Target, an mRNA interferase from Protofrankia: MTPGEVLLVDLDPVAGNEQGGLRPVVVISNTGYDQLVAGRLLVVCPITSRDRALAHHVPVTRAPTHRLNRPSWVMCEQPRTISSRRVSRRLGTLAPTDIDQVAVVVRRLLHHE

Starting antibody Fv, numbered sequentially along each chain: VH: EVQLVESGGGLVQPKGSLKLSCAASGFTFSDFAMNWVRQAPGKGLEWVARIRDKPNNYVTYYADSVKDRFTISRDDSQSMLYLQMNNLKTEDTAMYYCVRGSLEYWGQGTSVTVSS VL: DIQMTQSPASLSASVGETVTITCRASGNVDEDLAWFQQKQGKSPQLLVYNAGYLLDGVPSRFSGSGSGTQYSLKINSLQPEDFGSYYCQHQEGDIFTFGGGTKLEIK

Predicted complex (target, then binder):
């Protein structure tokens, strides 16, 4: 799995108020990490169809490379580590500019003054 | 491929008992919560019972209509889901489906008829 | 508990028509809503998750929409293979609720 891959994952069951259920996500972990863990773990950000007008929600550009068939946003503030066994389907790959923007926003959230 | 195959349905008299089984394959069974969903003839879908996965201590949940009569259980070493049904009523007549997690994958169902 | 009120209960339409099925939740389900298709004699199949995402292999003539408590499934250019029953569904933690279903019959 490489950065920008869009996956359908089943996050059921969950504890407490975590995001649960069947949900699209985008891979943000790089190829080096993927090799290090032999593909067993992924770091992902969830995707939502709700426009909450938040700067850290990156809009997804429609593209033939992925099957997100409605307006979507990457929730860059909610990175999670998941087992690759939770992956139900591969939905394609974000447009390259969106991959770059997600990476920029995630890095900004991890660096403070 | 994810596969779920139900068995153990049949004809049973009221107040009788029946145990349904579901054989799972194509995924790591112990990592998923599992459900039973039923459908009476000509009627809609009704969730019946759920059992959580091993990391969540196999906690169980039941619809009010079957509580204290039905018991959901699982055997992760054999990748099997079970539904023990006791004190059966004619209202329990339905097709019973084995369903994984957030209901993405369904079995083909096993038919239960409760009739005098 | 959230109740799901689905309408209409039955619907007859001709091939090529556009139909809409509605699902109303008794409280905000926050787009945690799925649509299932059940063809006669078959188990239900997931069509739509999270209110509007189509599962693989679902024709683009299907679309889901809605937010809050009001959701719909639209089928454009109805085909003979689309007849059957449709159910909306919500999961609240460990509890699952289905709408009453809509039987779609092709004229």
């Amino acid at each position: 799995m490489t950065p920008g891959e869009v996956l359908l994952v089943d996050l059921d069951p969950v504890a407490g108020n975590e995001q649960g259920g069947l949900r699209p996500v985008v891979v943000i972990s790089n190829t080096g990490y993927d090799q290090l863990v032999a593909g067993r773990l992924l770091v992902v950000c969830p995707i939502t169809s709700r426009d909450r007008a938040l700067a850290h929600h990156v809009p997804v550009t429609r593209a033939p490379t992925h099957r997100l068939n409605r307006p979507s946003w990457v929730m860059c503030e909610q990175p999670r580590t998941i087992s690759s066994r939770r992956v139900s389907r591969r939905l394609g790959t974000l447009a390259p500019t969106d991959i770059d923007q997600v990476a920029v926003v995630v890095r900004r959230l991890l660096h403070h003054e | 491929e994810v596969q779920l195959v139900e068995s153990g349905g049949g004809l049973v008299q009221p107040k009788g008992s029946l145990k349904l089984s579901c054989a799972a394959s194509g995924f790591t069974f112990s990592d998923f919560a599992m459900n039973w969903v039923r459908q009476a003839p000509g009627k809609g879908l009704e969730w019946v019972a759920r059992i959580r996965d091993k990391p969540n201590n196999y906690v169980t949940y039941y619809a009010d209509s079957v509580k204290d009569r039905f018991t959901i259980s699982r055997d992760d070493s054999q990748s099997m889901l079970y539904l023990q049904m006791n004190n059966l009523k004619t209202e329990d007549t339905a097709m019973y489906y084995c369903v994984r997690g957030s209901l993405e994958y369904w079995g083909q169902g096993t038919s239960v008829t409760v009739s005098s | 508990d959230i109740q799901m009120t689905q309408s209409p209960a039955s619907l007859s339409a001709s091939v090529g028509e556009t139909v809409t099925i509605t699902c109303r939740a008794s409280g905000n389900v926050d787009e945690d809503l799925a649509w299932f298709q059940q063809k006669q004699g078959k188990s239900p199949q997931l069509l739509v998750y999270n209110a509007g995402y189509l599962l693989d292999g679902v024709p683009s003539r299907f679309s889901g929409s809605g937010s809050g408590t009001q959701y719909s499934l639209k089928i454009n250019s109805l085909q003979p293979e689309d007849f059957g029953s449709y159910y909306c569904q919500h999961q609240e933690g460990d509890i699952f609720t289905f709408g009453g279903g809509t039987k779609l019959e092709i004229k």

However plausible, the structures and binding effects described here are computed, not measured.

## Variant 1: VH S102H

For VH S102H, in CDR-H3, computed binding is weaker than that of the starting design. Serine hydrogen-bonds to target D10 through both side chain and backbone. Histidine reaches target D10, D12 and the G21 backbone but loses its own backbone bond, and the contacts of VH R52 with target V14 and VH E104 with target S88 disappear. The larger ring probably unsettles its surroundings.

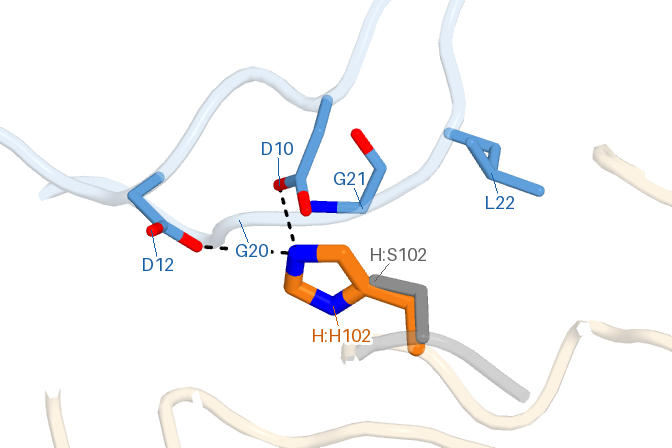
VH S102H, with the old side chain in gray, the new one in orange and target residues, including D10, D12 and G21, in blue. Dashes in these pictures mark polar contacts in a single prediction; a bond that most other predictions lack is treated as absent in the text.

## Variant 2: VL Y53H

Following VL Y53H, in CDR-L2, the target is predicted to be bound far worse than by the current lead, still the starting design. Histidine preserves the tyrosine's hydrogen bond to target S72 and its packing against S49 and R70, but no longer reaches P24 or L68. This suggests that covering these nonpolar target residues matters.

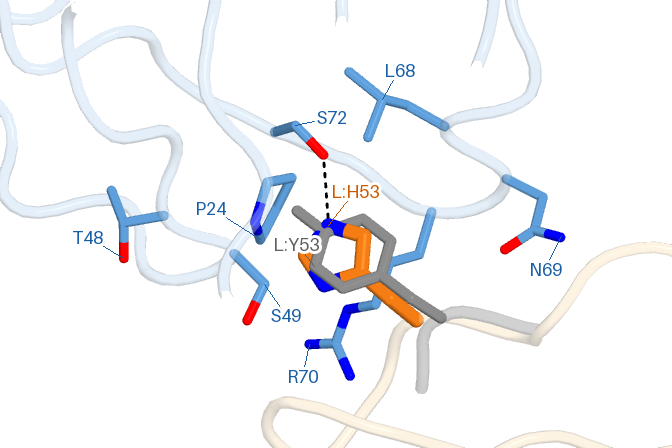
VL Y53H beside target P24, S49, L68, R70 and S72.

## Variant 3: VL Y49R

When the framework substitution VL Y49R is introduced, the modelled complex is much weaker. Tyrosine rests against target L8, L22 and P24, a hydrophobic patch that probably accommodates a charge poorly. The variant cannot be placed reliably on the target, so the arginine's contacts are unknown.

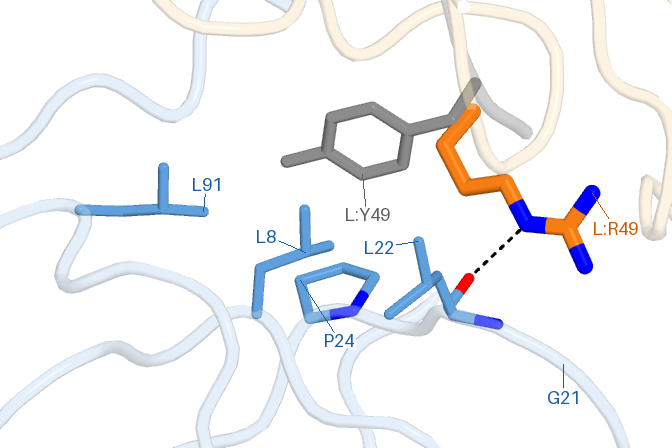
VL Y49R near target L8, L22 and P24.

## Variant 4: VL N50H

Consider VL N50H, in CDR-L2, which worsens predicted binding. Asparagine only grazes the target, whereas histidine packs against target R23. Meanwhile, target D12 switches its salt bridge from VH R50 to VH R52, and some CDR-H2 contacts with target P13 and V14 lapse. This rearrangement may outweigh the local gain.

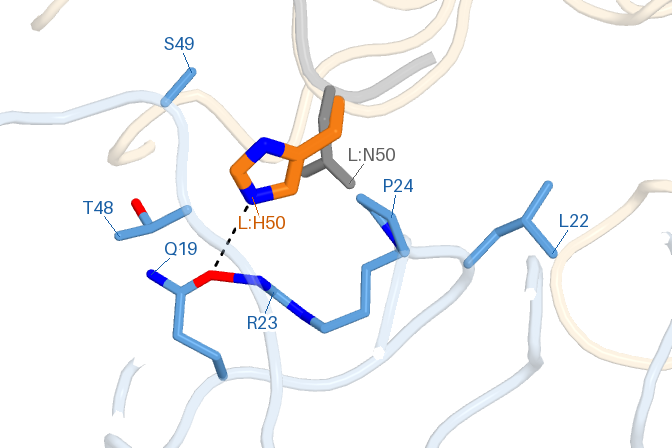
VL N50H with target L22, R23, P24 and S49.

## Variant 5: VL N50D and VL Y53T

For binding to the target, VL N50D with VL Y53T is predicted to be very harmful. No dependable model of the complex emerges. Threonine is probably too short to replace the tyrosine's packing against target P24 and L68, but the effects of these CDR-L2 substitutions cannot be separated.

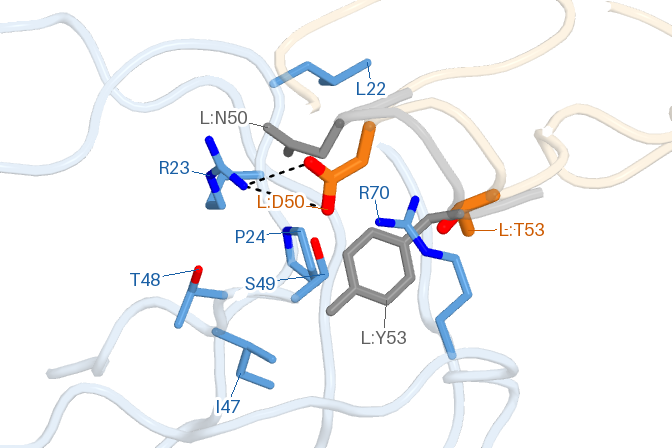
VL N50D and VL Y53T near target R23, P24, S49 and R70.

## Variant 6: VH R50M and VL L55W

If VH R50M and VL L55W are applied, binding is expected to go down. In CDR-H2, neutral methionine gives up the salt bridge to target D12 and finds no stable contact. In CDR-L2, tryptophan retains the leucine's packing against target R89 and adds L8. The antibody also shifts on the target; the lost charge, the added bulk or both could be responsible.

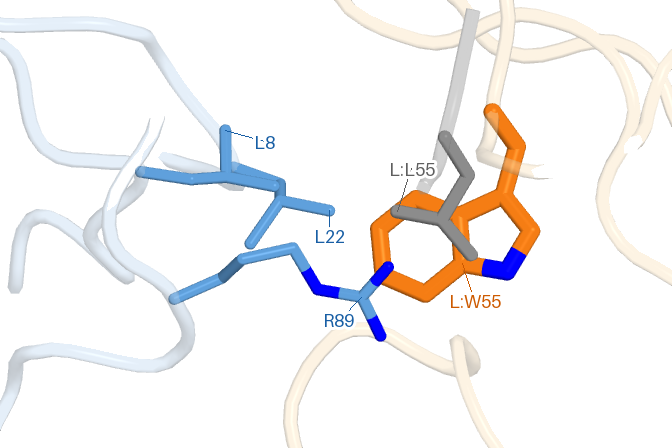
VL L55W beside target L8, L22 and R89.

## Variant 7: VH D31I

Computed binding for VH D31I, in CDR-H1, is tighter, and this variant becomes the current lead. The aspartate's salt bridge to target R85 gives way to packing against that arginine and a hydrogen bond from the binder backbone to target R86. Arginine has a long aliphatic stem, and these contacts may be worth more than an ion pair competing with water.

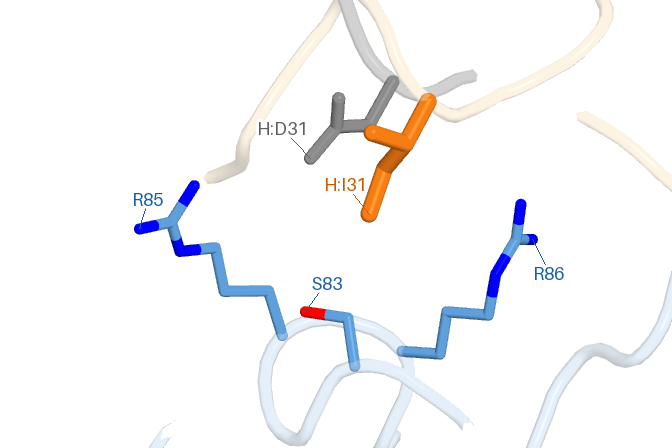
VH D31I with target S83, R85 and R86.

## Variant 8: VH T28R

Following VH T28R, also in CDR-H1, the target is expected to be bound worse than by the current lead. Threonine and arginine both lie against target R85, but arginine brings a positive charge close to it. Repulsion is the likely cost.

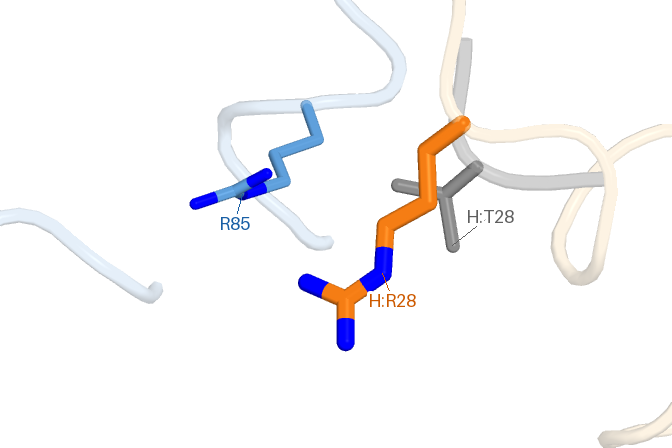
VH T28R next to target R85.

## Variant 9: VH R50K and VH D53N

When VH R50K and VH D53N are introduced in CDR-H2, the predicted complex is tighter, and both join VH D31I in the current lead. Lysine maintains the salt bridge to target D12. Asparagine stays against target P13 but loses the aspartate's salt bridge to target R86, while VL D94 now lies near the similarly charged target D12. These contacts do not explain the gain, and neither substitution can be credited alone.

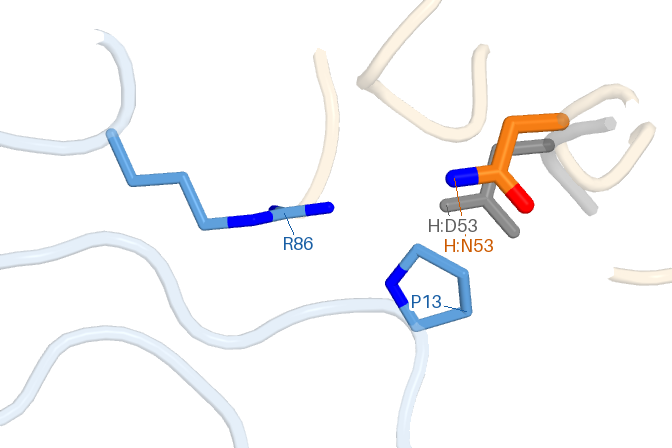
VH D53N with target P13 and R86.

## Variant 10: VH S102R

Consider VH S102R, which greatly worsens modelled binding. Although arginine could in principle pair with target D10, it loses the serine's hydrogen bonds there and bonds to the target G20 backbone instead. VH E104 also loses its links to target S88 and R89. As with histidine, the side chain appears too large for this site.

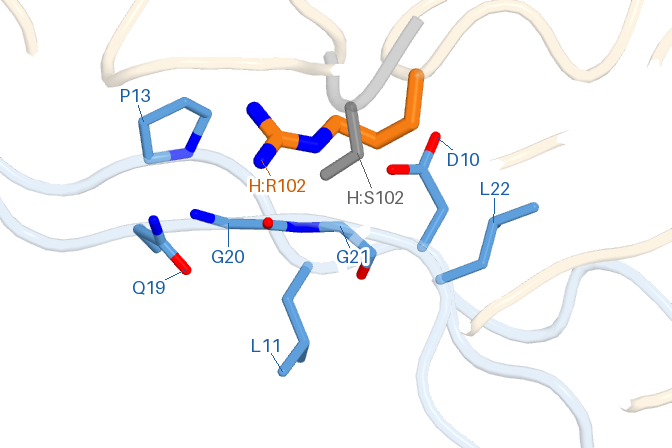
VH S102R among target D10, G20, G21 and L22.

## Variant 11: VL D30S

For predicted binding, VL D30S in CDR-L1 is essentially inconsequential, and it is not retained. Aspartate forms salt bridges with target R50 and R52, whereas serine merely brushes target R50. These ion pairs apparently contribute little net stability.

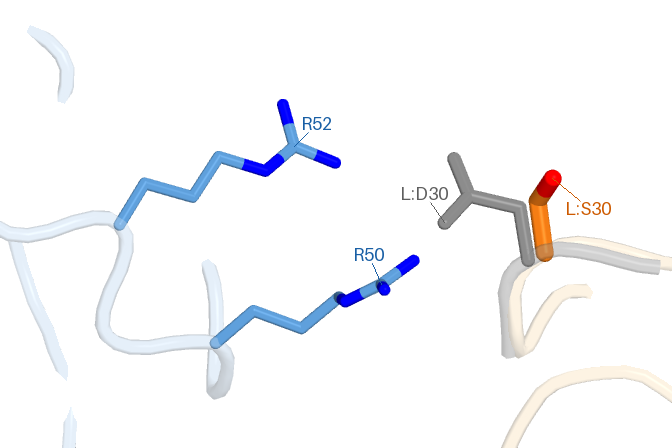
VL D30S near target R50 and R52.

## Variant 12: VH N56E and VL D56E

If VH N56E and VL D56E are applied, computed binding stays roughly flat, and the current lead is unchanged. In CDR-H2, glutamate packs against target P13, which asparagine scarcely reaches. In CDR-L2, glutamate keeps the salt bridge to target R67 but loses packing against target R89. The changes may each be minor, or they may cancel.

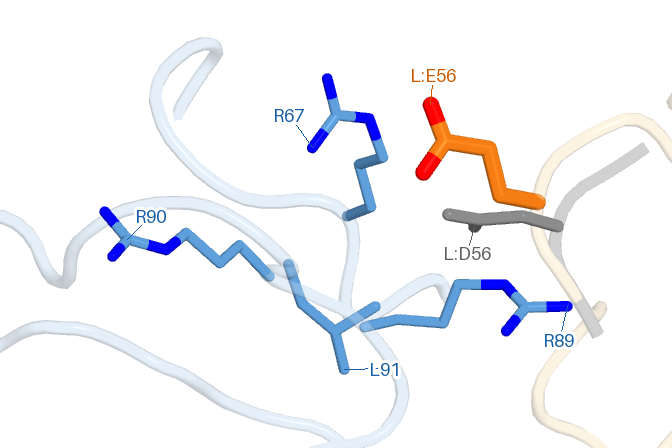
VL D56E beside target R67 and R89.

## Variant 13: VH A33L

For VH A33L, in CDR-H1, the computation gives weaker binding than the current lead. Alanine sits against target P13, and leucine extends this contact to D12. However, VH K50 loses its salt bridge to target D12, VH I31 its backbone bond to target R86, and VH F32 its packing against target D10. Leucine probably crowds its neighbours.

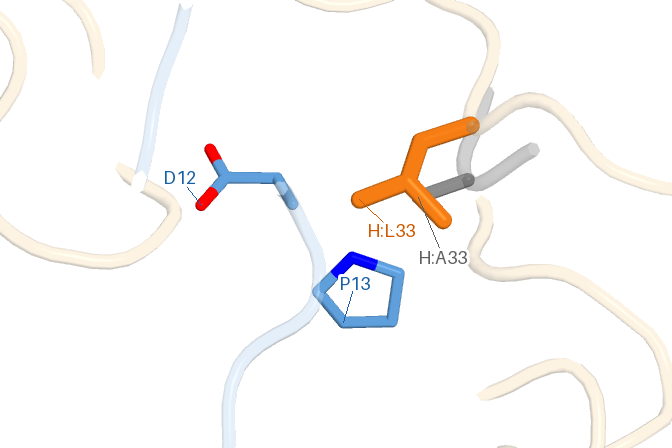
VH A33L with target D12 and P13.

## Variant 14: VL L55Y

Following VL L55Y, the target is predicted to be bound better than by the current lead, so the substitution is carried forward. Leucine by now makes only marginal contact, whereas tyrosine packs against target L8 and hydrogen-bonds to target R89. That arginine trades its salt bridge with VH E104 for one with VL D56, and VL Y49 loses its packing against target L22. A ring with a hydroxyl seems to suit this mixed surface. Tryptophan also reaches target L8 in variant 6, but the accompanying VH R50M prevents a clean comparison.

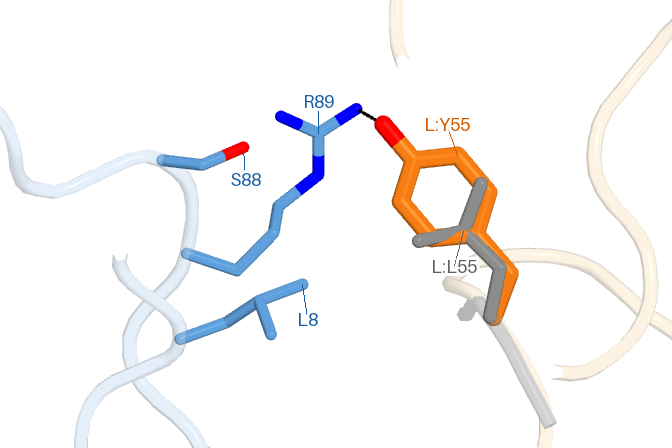
VL L55Y beside target L8, S88 and R89.

## Variant 15: VL A51P

When VL A51P is introduced in CDR-L2, the modelled complex is about as tight as before, and alanine is kept. Proline turns a glancing contact with target R70 into packing, and the VL N50 backbone gains a hydrogen bond to target S49. The contacts do not show why these additions bring no benefit.

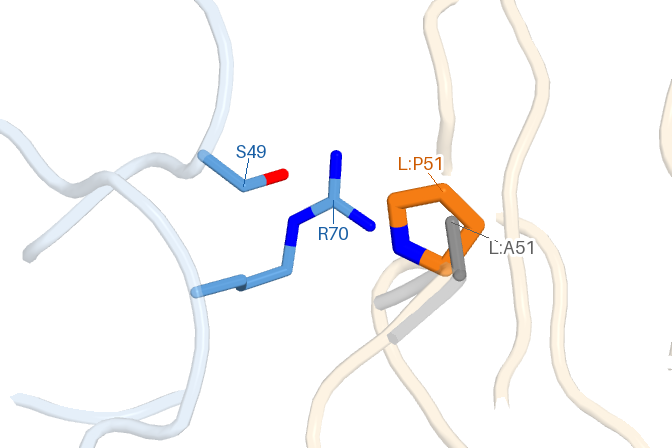
VL A51P near target S49 and R70.

## Final design

The best design combines VH D31I, R50K and D53N with VL L55Y, and is predicted to bind far better than the starting design, with a confidently modelled interface.

Final sequence: VH: EVQLVESGGGLVQPKGSLKLSCAASGFTFSIFAMNWVRQAPGKGLEWVAKIRNKPNNYVTYYADSVKDRFTISRDDSQSMLYLQMNNLKTEDTAMYYCVRGSLEYWGQGTSVTVSS VL: DIQMTQSPASLSASVGETVTITCRASGNVDEDLAWFQQKQGKSPQLLVYNAGYLYDGVPSRFSGSGSGTQYSLKINSLQPEDFGSYYCQHQEGDIFTFGGGTKLEIK

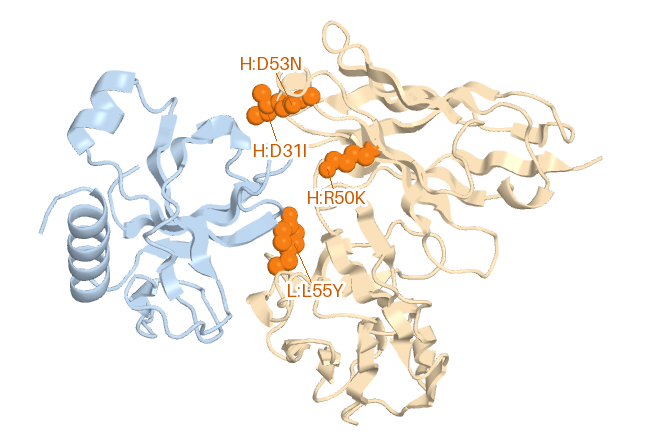
The final complex, with the target in pale blue, the binder in pale orange and side chains that differ from the start as orange spheres.

## What the predictions favor

In VL, the predictions favor tyrosines at 49, 53 and 55, which cover target L8, P24 and L68 and hydrogen-bond to target S72 and R89. Acidic VL E31, D32 and D56 pair with surrounding target arginines, although the charge at VL D30 appears dispensable.

In VH, they favor small residues, serine at 102 against target D10 and alanine at 33 against target P13. They also favor nonpolar isoleucine at 31 against target R85, and lysine at 50, facing target D12, in combination with asparagine at 53.

The changes they disfavor are extra bulk at VH 33 or 102, histidine at VL 50, arginine at VH 28 or VL 49, and smaller replacements for VL Y53. Added contacts tend not to improve predicted binding when they disturb the network around target D10, D12 and P13.